Biochemist: The target is a bacterial NAD(P)H-dependent oxidoreductase: MTVTQKENFDLVNSLNWRYATKKFDSSRKLDAAVYKQLEDALRLSASSFGLQPWKFVVVTDPKIKAQMPAFSWGQTQPEECSHLVVICRIAELTEQYIDKYVSHIAGARGVPVESLESYAGMMKGFLQRPGDKTHWMEKQCYIALGTLLTAAAALGVDACPMEGFDAEAYDRILGLPEKGCHSVVVCPLGYRAADDKYAQLAKVRFDADDVVIRV

The starting design is a 93-residue minibinder: SSRAALRREYQQARELLRALIEAGDPEDQAELKRALMRAAFKAYRRAVDLDGDDDPDPEPAEDSFSGPSIRNSEEAVEWARAFLERLREKLEQ

The two are predicted to dock like this:
Amino acid sequence: MTVTQKENFDLVNSLNWRYATKKFDSSRKLDAAVYKQLEDALRLSASSFGLQPWKFVVVTDPKIKAQMPAFSWGQTQPEECSHLVVICRIAELTEQYIDKYVSHIAGARGVPVESLESYAGMMKGFLQRPGDKTHWMEKQCYIALGTLLTAAAALGVDACPMEGFDAEAYDRILGLPEKGCHSVVVCPLGYRAADDKYAQLAKVRFDADDVVIRV
Amino acid sequence: SSRAALRREYQQARELLRALIEAGDPEDQAELKRALMRAAFKAYRRAVDLDGDDDPDPEPAEDSFSGPSIRNSEEAVEWARAFLERLREKLEQ
Repeated sequence: MTVTQKENFDLVNSLNWRYATKKFDSSRKLDAAVYKQLEDALRLSASSFGLQPWKFVVVTDPKIKAQMPAFSWGQTQPEECSHLVVICRIAELTEQYIDKYVSHIAGARGVPVESLESYAGMMKGFLQRPGDKTHWMEKQCYIALGTLLTAAAALGVDACPMEGFDAEAYDRILGLPEKGCHSVVVCPLGYRAADDKYAQLAKVRFDADDVVIRV
Repeated sequence: SSRAALRREYQQARELLRALIEAGDPEDQAELKRALMRAAFKAYRRAVDLDGDDDPDPEPAEDSFSGPSIRNSEEAVEWARAFLERLREKLEQ
């Protein structure tokens, strides 16, 4: 019996294998069990304070996916993919959101909410600093994207992170403001088409000595 | 030929850019922005494919996030103007 590298998770091999998929095989869909693991990977993503200022909108309805290329600069991956993940920020970071999160921590740890007063104060202090928190929330969404890309690679699932889309149109089509969120970045999930030329390209990265500083 | 197709796509995108700049009606601008971005990105992909056909390597980054991030009509015009100028120079040799 020959055990392939895919049966034993090899992080570097998986990261070399993945790329930003440009064509998906629309006849192939993720198994429900495989998709569930990717959904869990999104939920388990780290965030600043653990505040998780995101929602994940997952589109599988072919009628909705068919609308998306017109609002993605003509890119067809949103239609061709198995699952279209729209990574969203929450509409606004508020004290009520922080209080809800602190209450959730207290419940999960089995402690009184009062024992978390200093942590809550720290987060509310951050909220009170001048400036719009949208940029900060978008950074958290990109952590979730990075987690998704790595998890997909580990499971042999292709993914295409996309910034080329009309966010206002995605928000309207998907009813995101009514769900309390706004689109940040999009990631079609599925399996590469046999004729995706980009699958054959060498991975391009700067040399380690140029980008890794060891102290 | 692929080069002739690229010239046609360039010209189509150029016309849409002019129309977007001249549009006064916000609804027309939104529709023209979407059309411009589709046409310009199509021309970009063909230009990339054409480079690959004529040269042994390299293709553009295989792992770049797909599509330009453009939030409004001003950003669309700025991106398209710069890209189409580069493409015009390429087509004229």

What does the site look like?

Structural biologist: It is mostly loops. The target offers basic residues (R18, K22, K203, R205), aromatic ones (Y19, F71, W73, Y142, Y198), and a stretch from C160 to D166 that mixes nonpolar and acidic side chains. The starting binder has no reliable placement on it. All structures and binding effects here are computed, not measured.

Biochemist: What does F41H+F65I do, in the binder's second helix and loop?

Structural biologist: It ranks about the same, so the start remains the current lead. Two phenylalanines give way to a more polar ring and a branched hydrophobic side chain, but neither version docks convincingly enough to compare contacts.

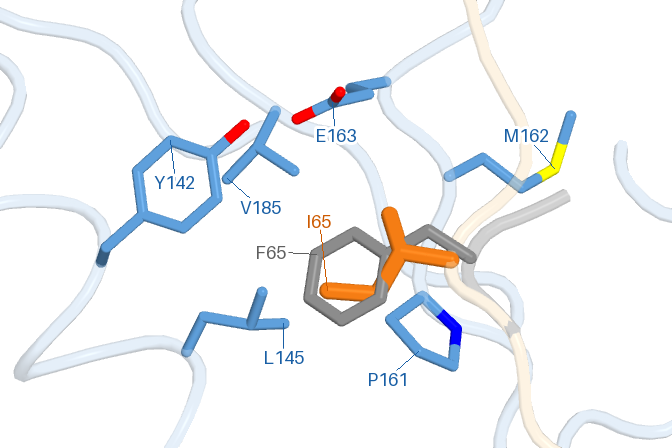
Binder mutation F65I, old side chain gray and new orange, with target residues including Y142, L145 and P161 in blue. In every panel, a dashed line is a polar contact in that particular model; a bond that most other predictions lack is treated as absent in the text.

Biochemist: And M37R+R45L, both in helix 2?

Structural biologist: The predicted effect is negative. The pair shifts a positive charge along the helix, but the binder's placement stays uncertain, so contacts cannot explain the drop.

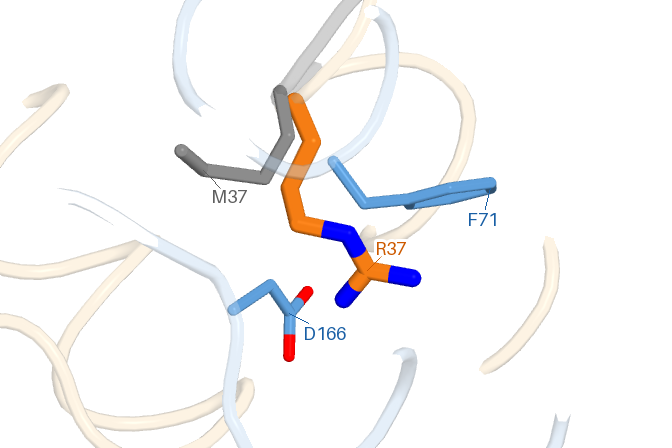
Binder mutation M37R with target F71 and D166, the old binder overlaid on the new pose.

Biochemist: What about F65N+S66D in the loop?

Structural biologist: That ranks worse than the start. The loop loses a hydrophobic ring and gains a charge, which may make it harder to bury, though there is no dependable complex to check.

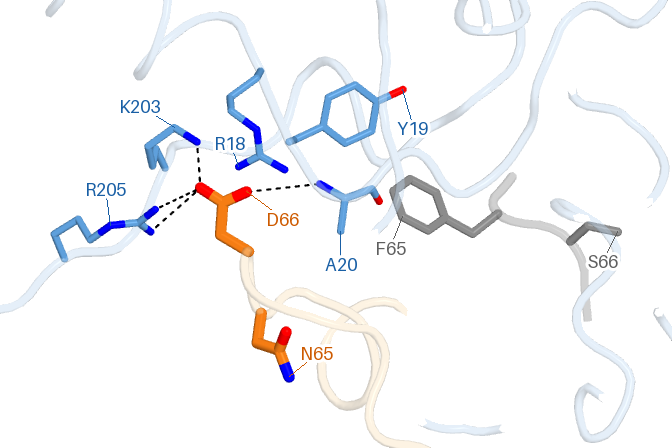
Binder mutations F65N+S66D with target R18, Y19 and R205, the old binder overlaid on the new pose.

Biochemist: How does K33R+S66A fare?

Structural biologist: It comes out ahead in the prediction and becomes the current lead. A well-defined complex now appears. Binder R33, in helix 2, forms salt bridges with target D166 and E168. In the binder's loop, A66 rests against target M162 and hydrogen bonds, backbone to backbone, with P161, E163 and G164. Either mutation could be responsible.

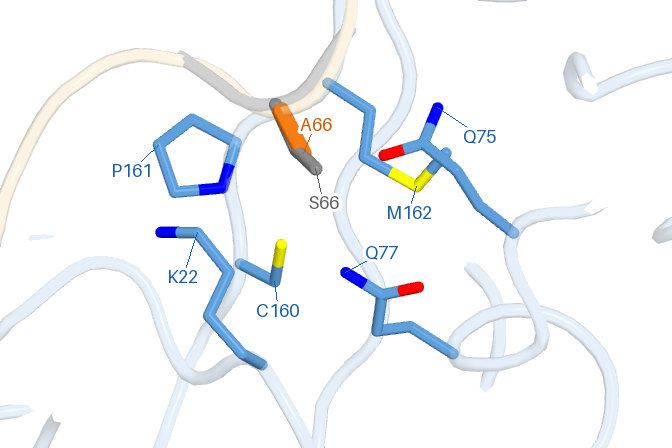
Binder mutation S66A with target Q75, Q77, P161 and M162.

Biochemist: Building on that, what happens with R38Y+D63S?

Structural biologist: The design ranks worse, and its placement becomes uncertain. In the current lead, helix residue R38 lies against target W73 and G74. Loop residue D63 pairs with target R18 and R205, touches Y19 and hydrogen bonds to the A20 backbone. Serine cannot supply that charge, a plausible cause, although the tyrosine may contribute.

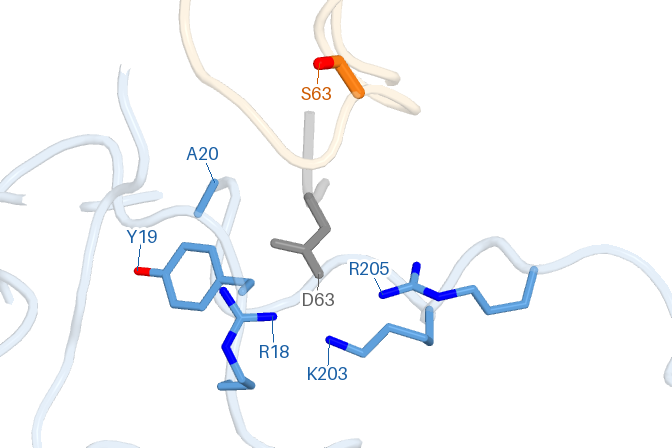
Binder mutation D63S overlaid on the earlier pose, with target R18, Y19 and R205.

Biochemist: And P60K+D63G+G67N, all in the loop?

Structural biologist: The predicted effect is strongly negative, with no clear binding mode left. Binder P60 only grazes target Y198 and L201, and binder G67 only brushes W73, Q75, E163 and G164. The D63 salt bridges are removed, and exchanging prolines and glycines probably also changes which shapes the loop can adopt.

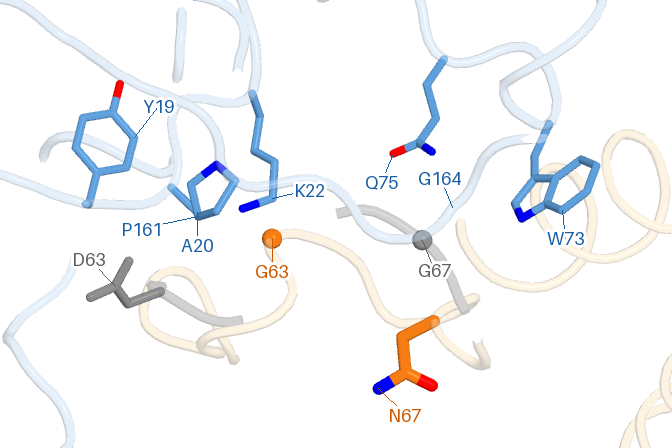
Binder mutations D63G+G67N overlaid on the earlier pose, with target Y19, A20, W73 and Q75.

Biochemist: What comes of E62P+A66S+I70V in the same loop?

Structural biologist: It is roughly a tie, so the current lead stays. Proline gives up binder E62's salt bridges to target K203 and R205 and its hydrogen bonds to A20 and V204, and leans on Y198 and L201. Binder D63 loses touch with target Y19, while position 70 stays marginal. Binder S66 keeps alanine's backbone bonds and adds hydrogen bonds to target Q75 and Q77, so that pairing does not require alanine. Gains and losses may cancel.

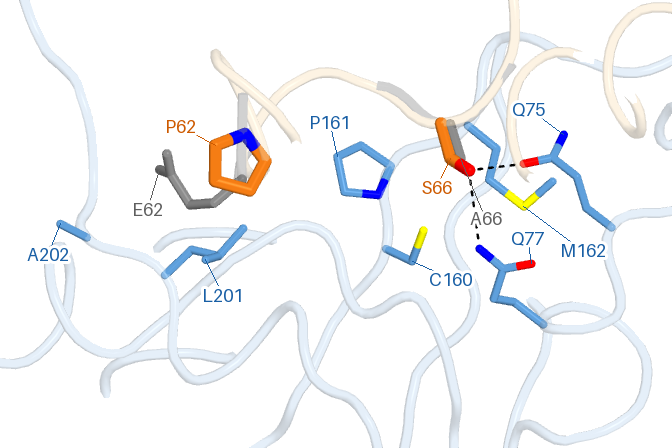
Binder mutations E62P+A66S with target Q75, Q77, M162 and L201.

Biochemist: How about D49E+F65E?

Structural biologist: It ranks far worse and no longer docks reliably. In the current lead, helix residue D49 pairs with target K197, and F65 nestles against target Y142, L145, P161 and E163. I suspect a carboxylate is unwelcome in that largely nonpolar patch, beside another acid, but the longer side chain at 49 could also matter.

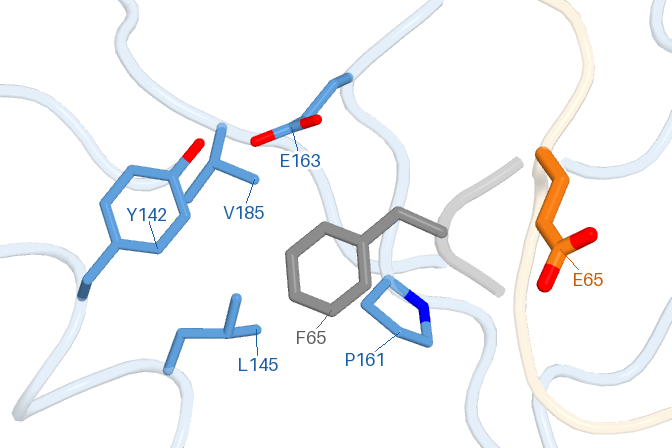
Binder mutation F65E overlaid on the earlier pose, with target Y142, L145, P161 and E163.

Biochemist: What is the effect of R34K+R71L?

Structural biologist: It falls far behind in the prediction, without a settled pose. Binder R34, in helix 2, lies against target F71 and forms a salt bridge with D166, whereas loop residue R71 has no lasting target contact. Lysine keeps the charge but lacks arginine's flat guanidinium group, which may suit this spot. An indirect effect of R71L is also possible.

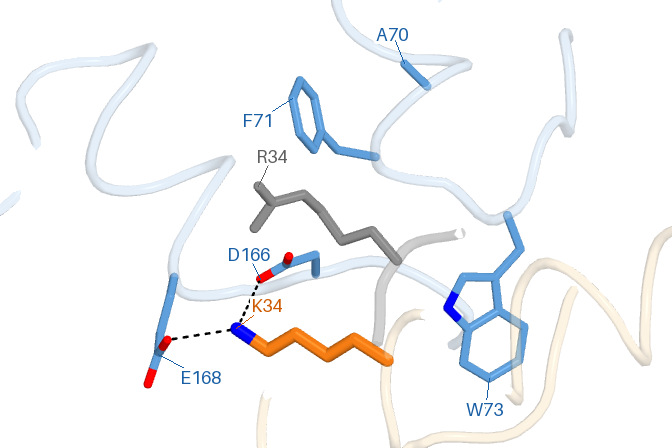
Binder mutation R34K with target F71, W73, D166 and E168.

Biochemist: And the loop mutations D57L+G67N+P68F?

Structural biologist: They rank much worse, leaving the placement unresolved. Binder D57 and G67 make only glancing contacts beforehand, but P68 sits against target W73 and hydrogen bonds to it through its backbone. Replacing a glycine-proline pair with bulkier residues may disrupt the turn that presents this segment.

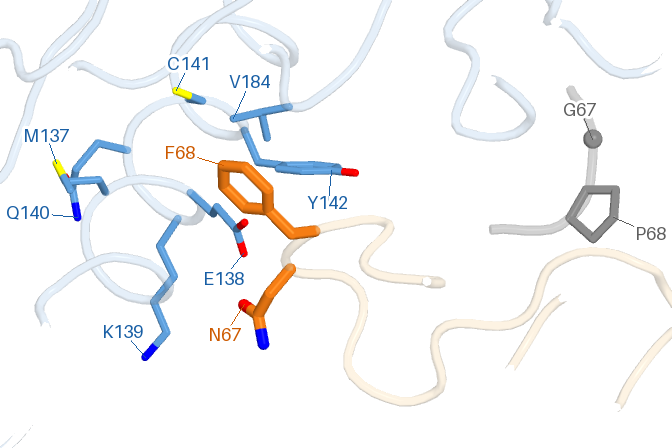
Binder mutations G67N+P68F overlaid on the earlier pose, with target M137 through Y142 and V184.

Biochemist: Where does E62K+S69Q land?

Structural biologist: It ranks better and is the new current lead. Binder K62 loses glutamate's salt bridges but keeps the backbone bond to target A20. It adds hydrogen bonds to K22 and the backbones of Y198, A199 and L201, and touches Y19. Lysine's long reach to backbone carbonyls may explain how it fits this basic region. Binder Q69 contacts target E163 as serine did, and binder R33 loses its bridge to D166. Neither mutation is tested alone.

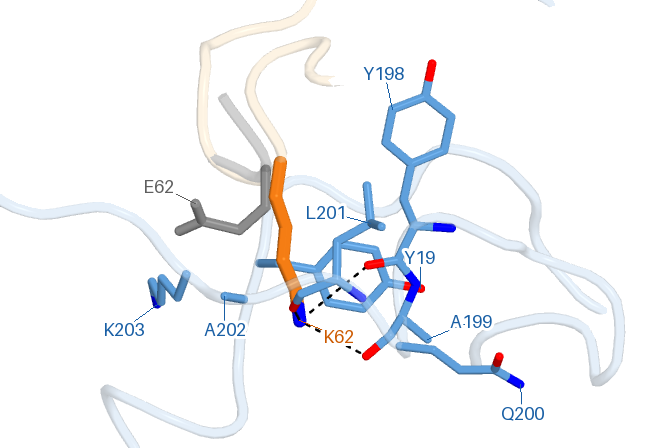
Binder mutation E62K with target Y19, Y198, A199 and L201.

Biochemist: From there, what does F41T+D63V do?

Structural biologist: The predicted effect is sharply negative, and no trustworthy pose remains. In the current lead, F41 covers target W73 and Q75, while D63 bridges to target R18, K203 and R205. Valine is near aspartate in size but offers that cluster no charge, and threonine has much less packing surface than phenylalanine. Both may hurt.

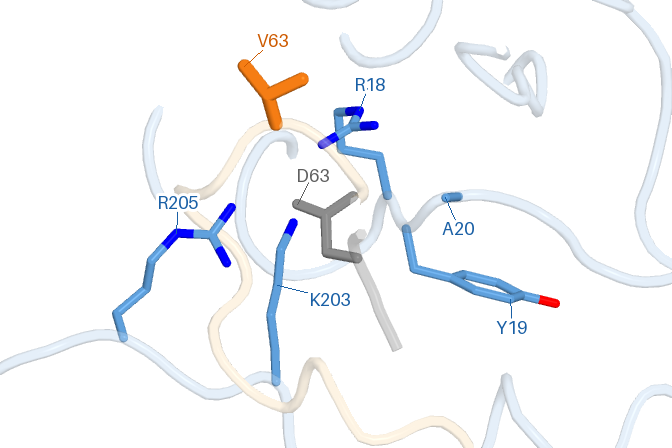
Binder mutation D63V overlaid on the earlier pose, with target R18, K203 and R205.

Biochemist: And F41M+G67D?

Structural biologist: That comes out far behind. Binder M41 keeps contact with target W73 but not Q75. Binder D67 makes new hydrogen bonds to target Q75 and the E163 and G164 backbones, yet neighboring A66 loses its backbone bonds to P161 and E163 and its packing against M162. The added side chain seems to displace a more valuable pairing, so new contacts need not mean progress.

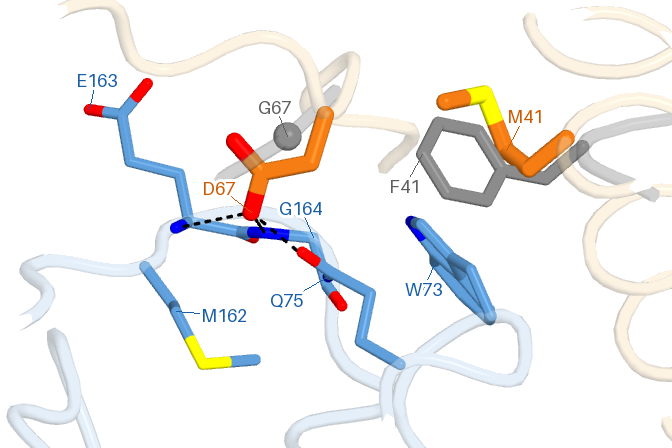
Binder mutations F41M+G67D with target W73, Q75, E163 and G164.

Biochemist: What about D63I+P68Y?

Structural biologist: It ranks far worse and cannot be placed with confidence. Isoleucine removes the acid facing the target's basic cluster, and tyrosine replaces the proline whose backbone bonds to target W73. Lost charge pairing and a looser loop are both reasonable explanations.

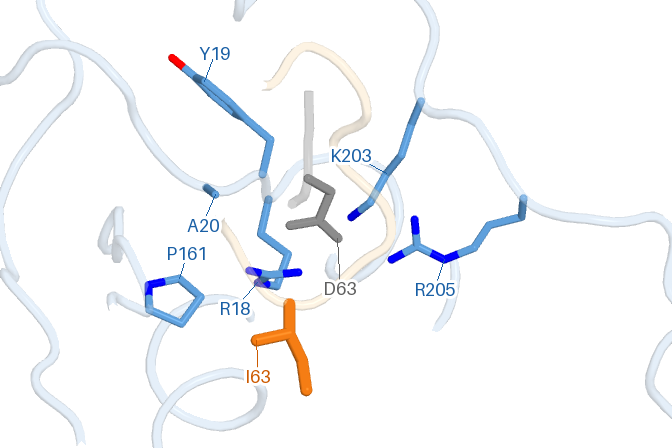
Binder mutation D63I overlaid on the earlier pose, with target R18, Y19, K203 and R205.

Biochemist: How does A61E+L87A compare?

Structural biologist: The predicted effect is positive, and both mutations carry forward. In the binder's loop, A61 hardly reaches target K22, whereas E61 forms a salt bridge with R205, hydrogen bonds to the V204 backbone and lies along K203 and V204. Binder K62 shifts its packing from target A199 and K203 to Y198. Position 87, in helix 3, has no persistent target contact either way, so the added acid is the likelier cause, though unproven.

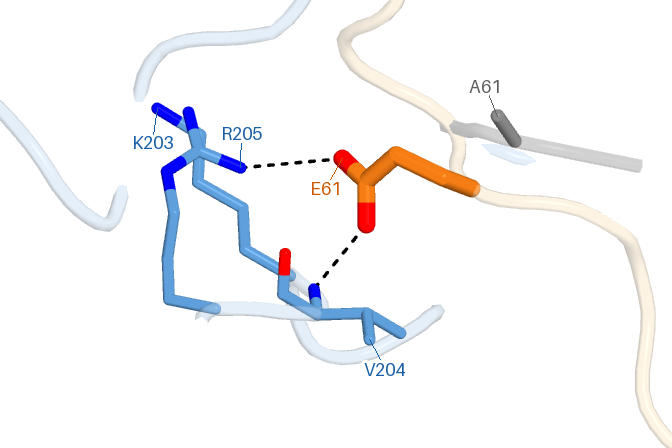
Binder mutation A61E with target K203, V204 and R205.

Biochemist: What happens with R38S+E59S+F65L?

Structural biologist: It comes out ahead and takes over as the current lead. Binder S38 still touches target W73, with a hydrogen bond to the G74 backbone in place of arginine's to A70. Loop residue S59 largely withdraws from target Y198 and L201. Binder L65 retains target P161 and E163 but loses Y142 and L145. Elsewhere, binder K62 regains target K203, while F41 and P68 stop packing against W73. With so much contact trimmed, the interface does not readily explain the gain.

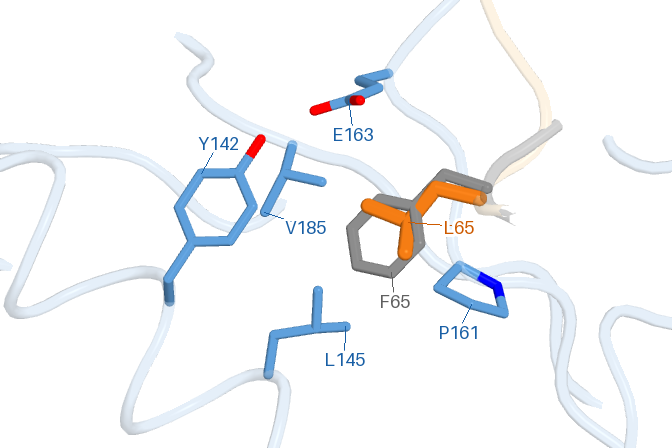
Binder mutation F65L with target Y142, L145, P161 and E163.

Biochemist: And V48E+D54P?

Structural biologist: The design ranks worse. Binder V48, in helix 2, sits against target Y198, and glutamate scarcely touches that ring. Loop position 54 makes no stable target contact before or after. Binder F41 and P68 recover their packing against target W73, but the lost hydrophobic contact, or proline's constraint on the loop, may outweigh that.

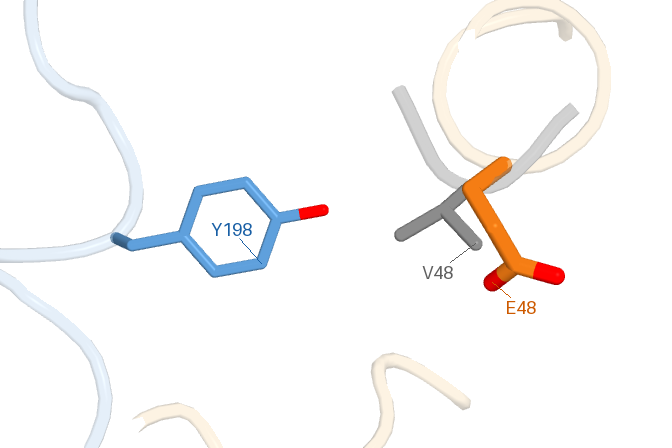
Binder mutation V48E with target Y198.

Biochemist: Which design is best overall?

Structural biologist: The one carrying K33R+R38S+E59S+A61E+K62 in place of glutamate, along with F65L+S66A+S69Q+L87A. It ranks far better than the start and has a confidently predicted interface. Its sequence is: SSRAALRREYQQARELLRALIEAGDPEDQAELRRALMSAAFKAYRRAVDLDGDDDPDPSPEKDSLAGPQIRNSEEAVEWARAFLERAREKLEQ

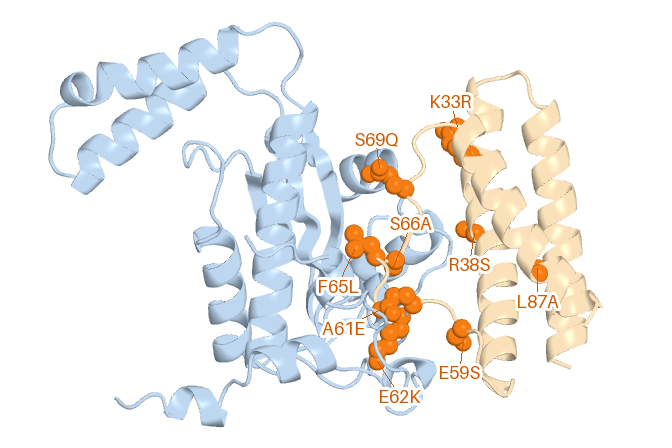
The whole final complex, target pale blue and binder pale orange, with side chains that differ from the start as orange spheres.

Biochemist: So what does this target want from a binder?

Structural biologist: The predictions favor a loop that matches both its charges and its exposed backbone. Acids at binder positions 61 and 63 face the target's R18, K203 and R205 cluster, with a lysine between them reaching the backbone around Y198. Position 65 suits a hydrophobic side chain, and leucine suffices. A small residue at 66, alanine or serine, pairs with the target backbone from P161 to G164, followed by glycine and proline at 67 and 68. On helix 2, the favored design has R34 against target F71 and D166, M37 and S38 against W73, F41 against Q75, and V48 against Y198.

The predictions disfavor designs that remove the binder's acid at 63, make 65 polar, add a side chain at 67, put an aromatic ring at 68, swap R34 for lysine or place an acid at 48. Those mutations all come with others, so the advice is firmest where the pattern repeats, above all at D63 and G67.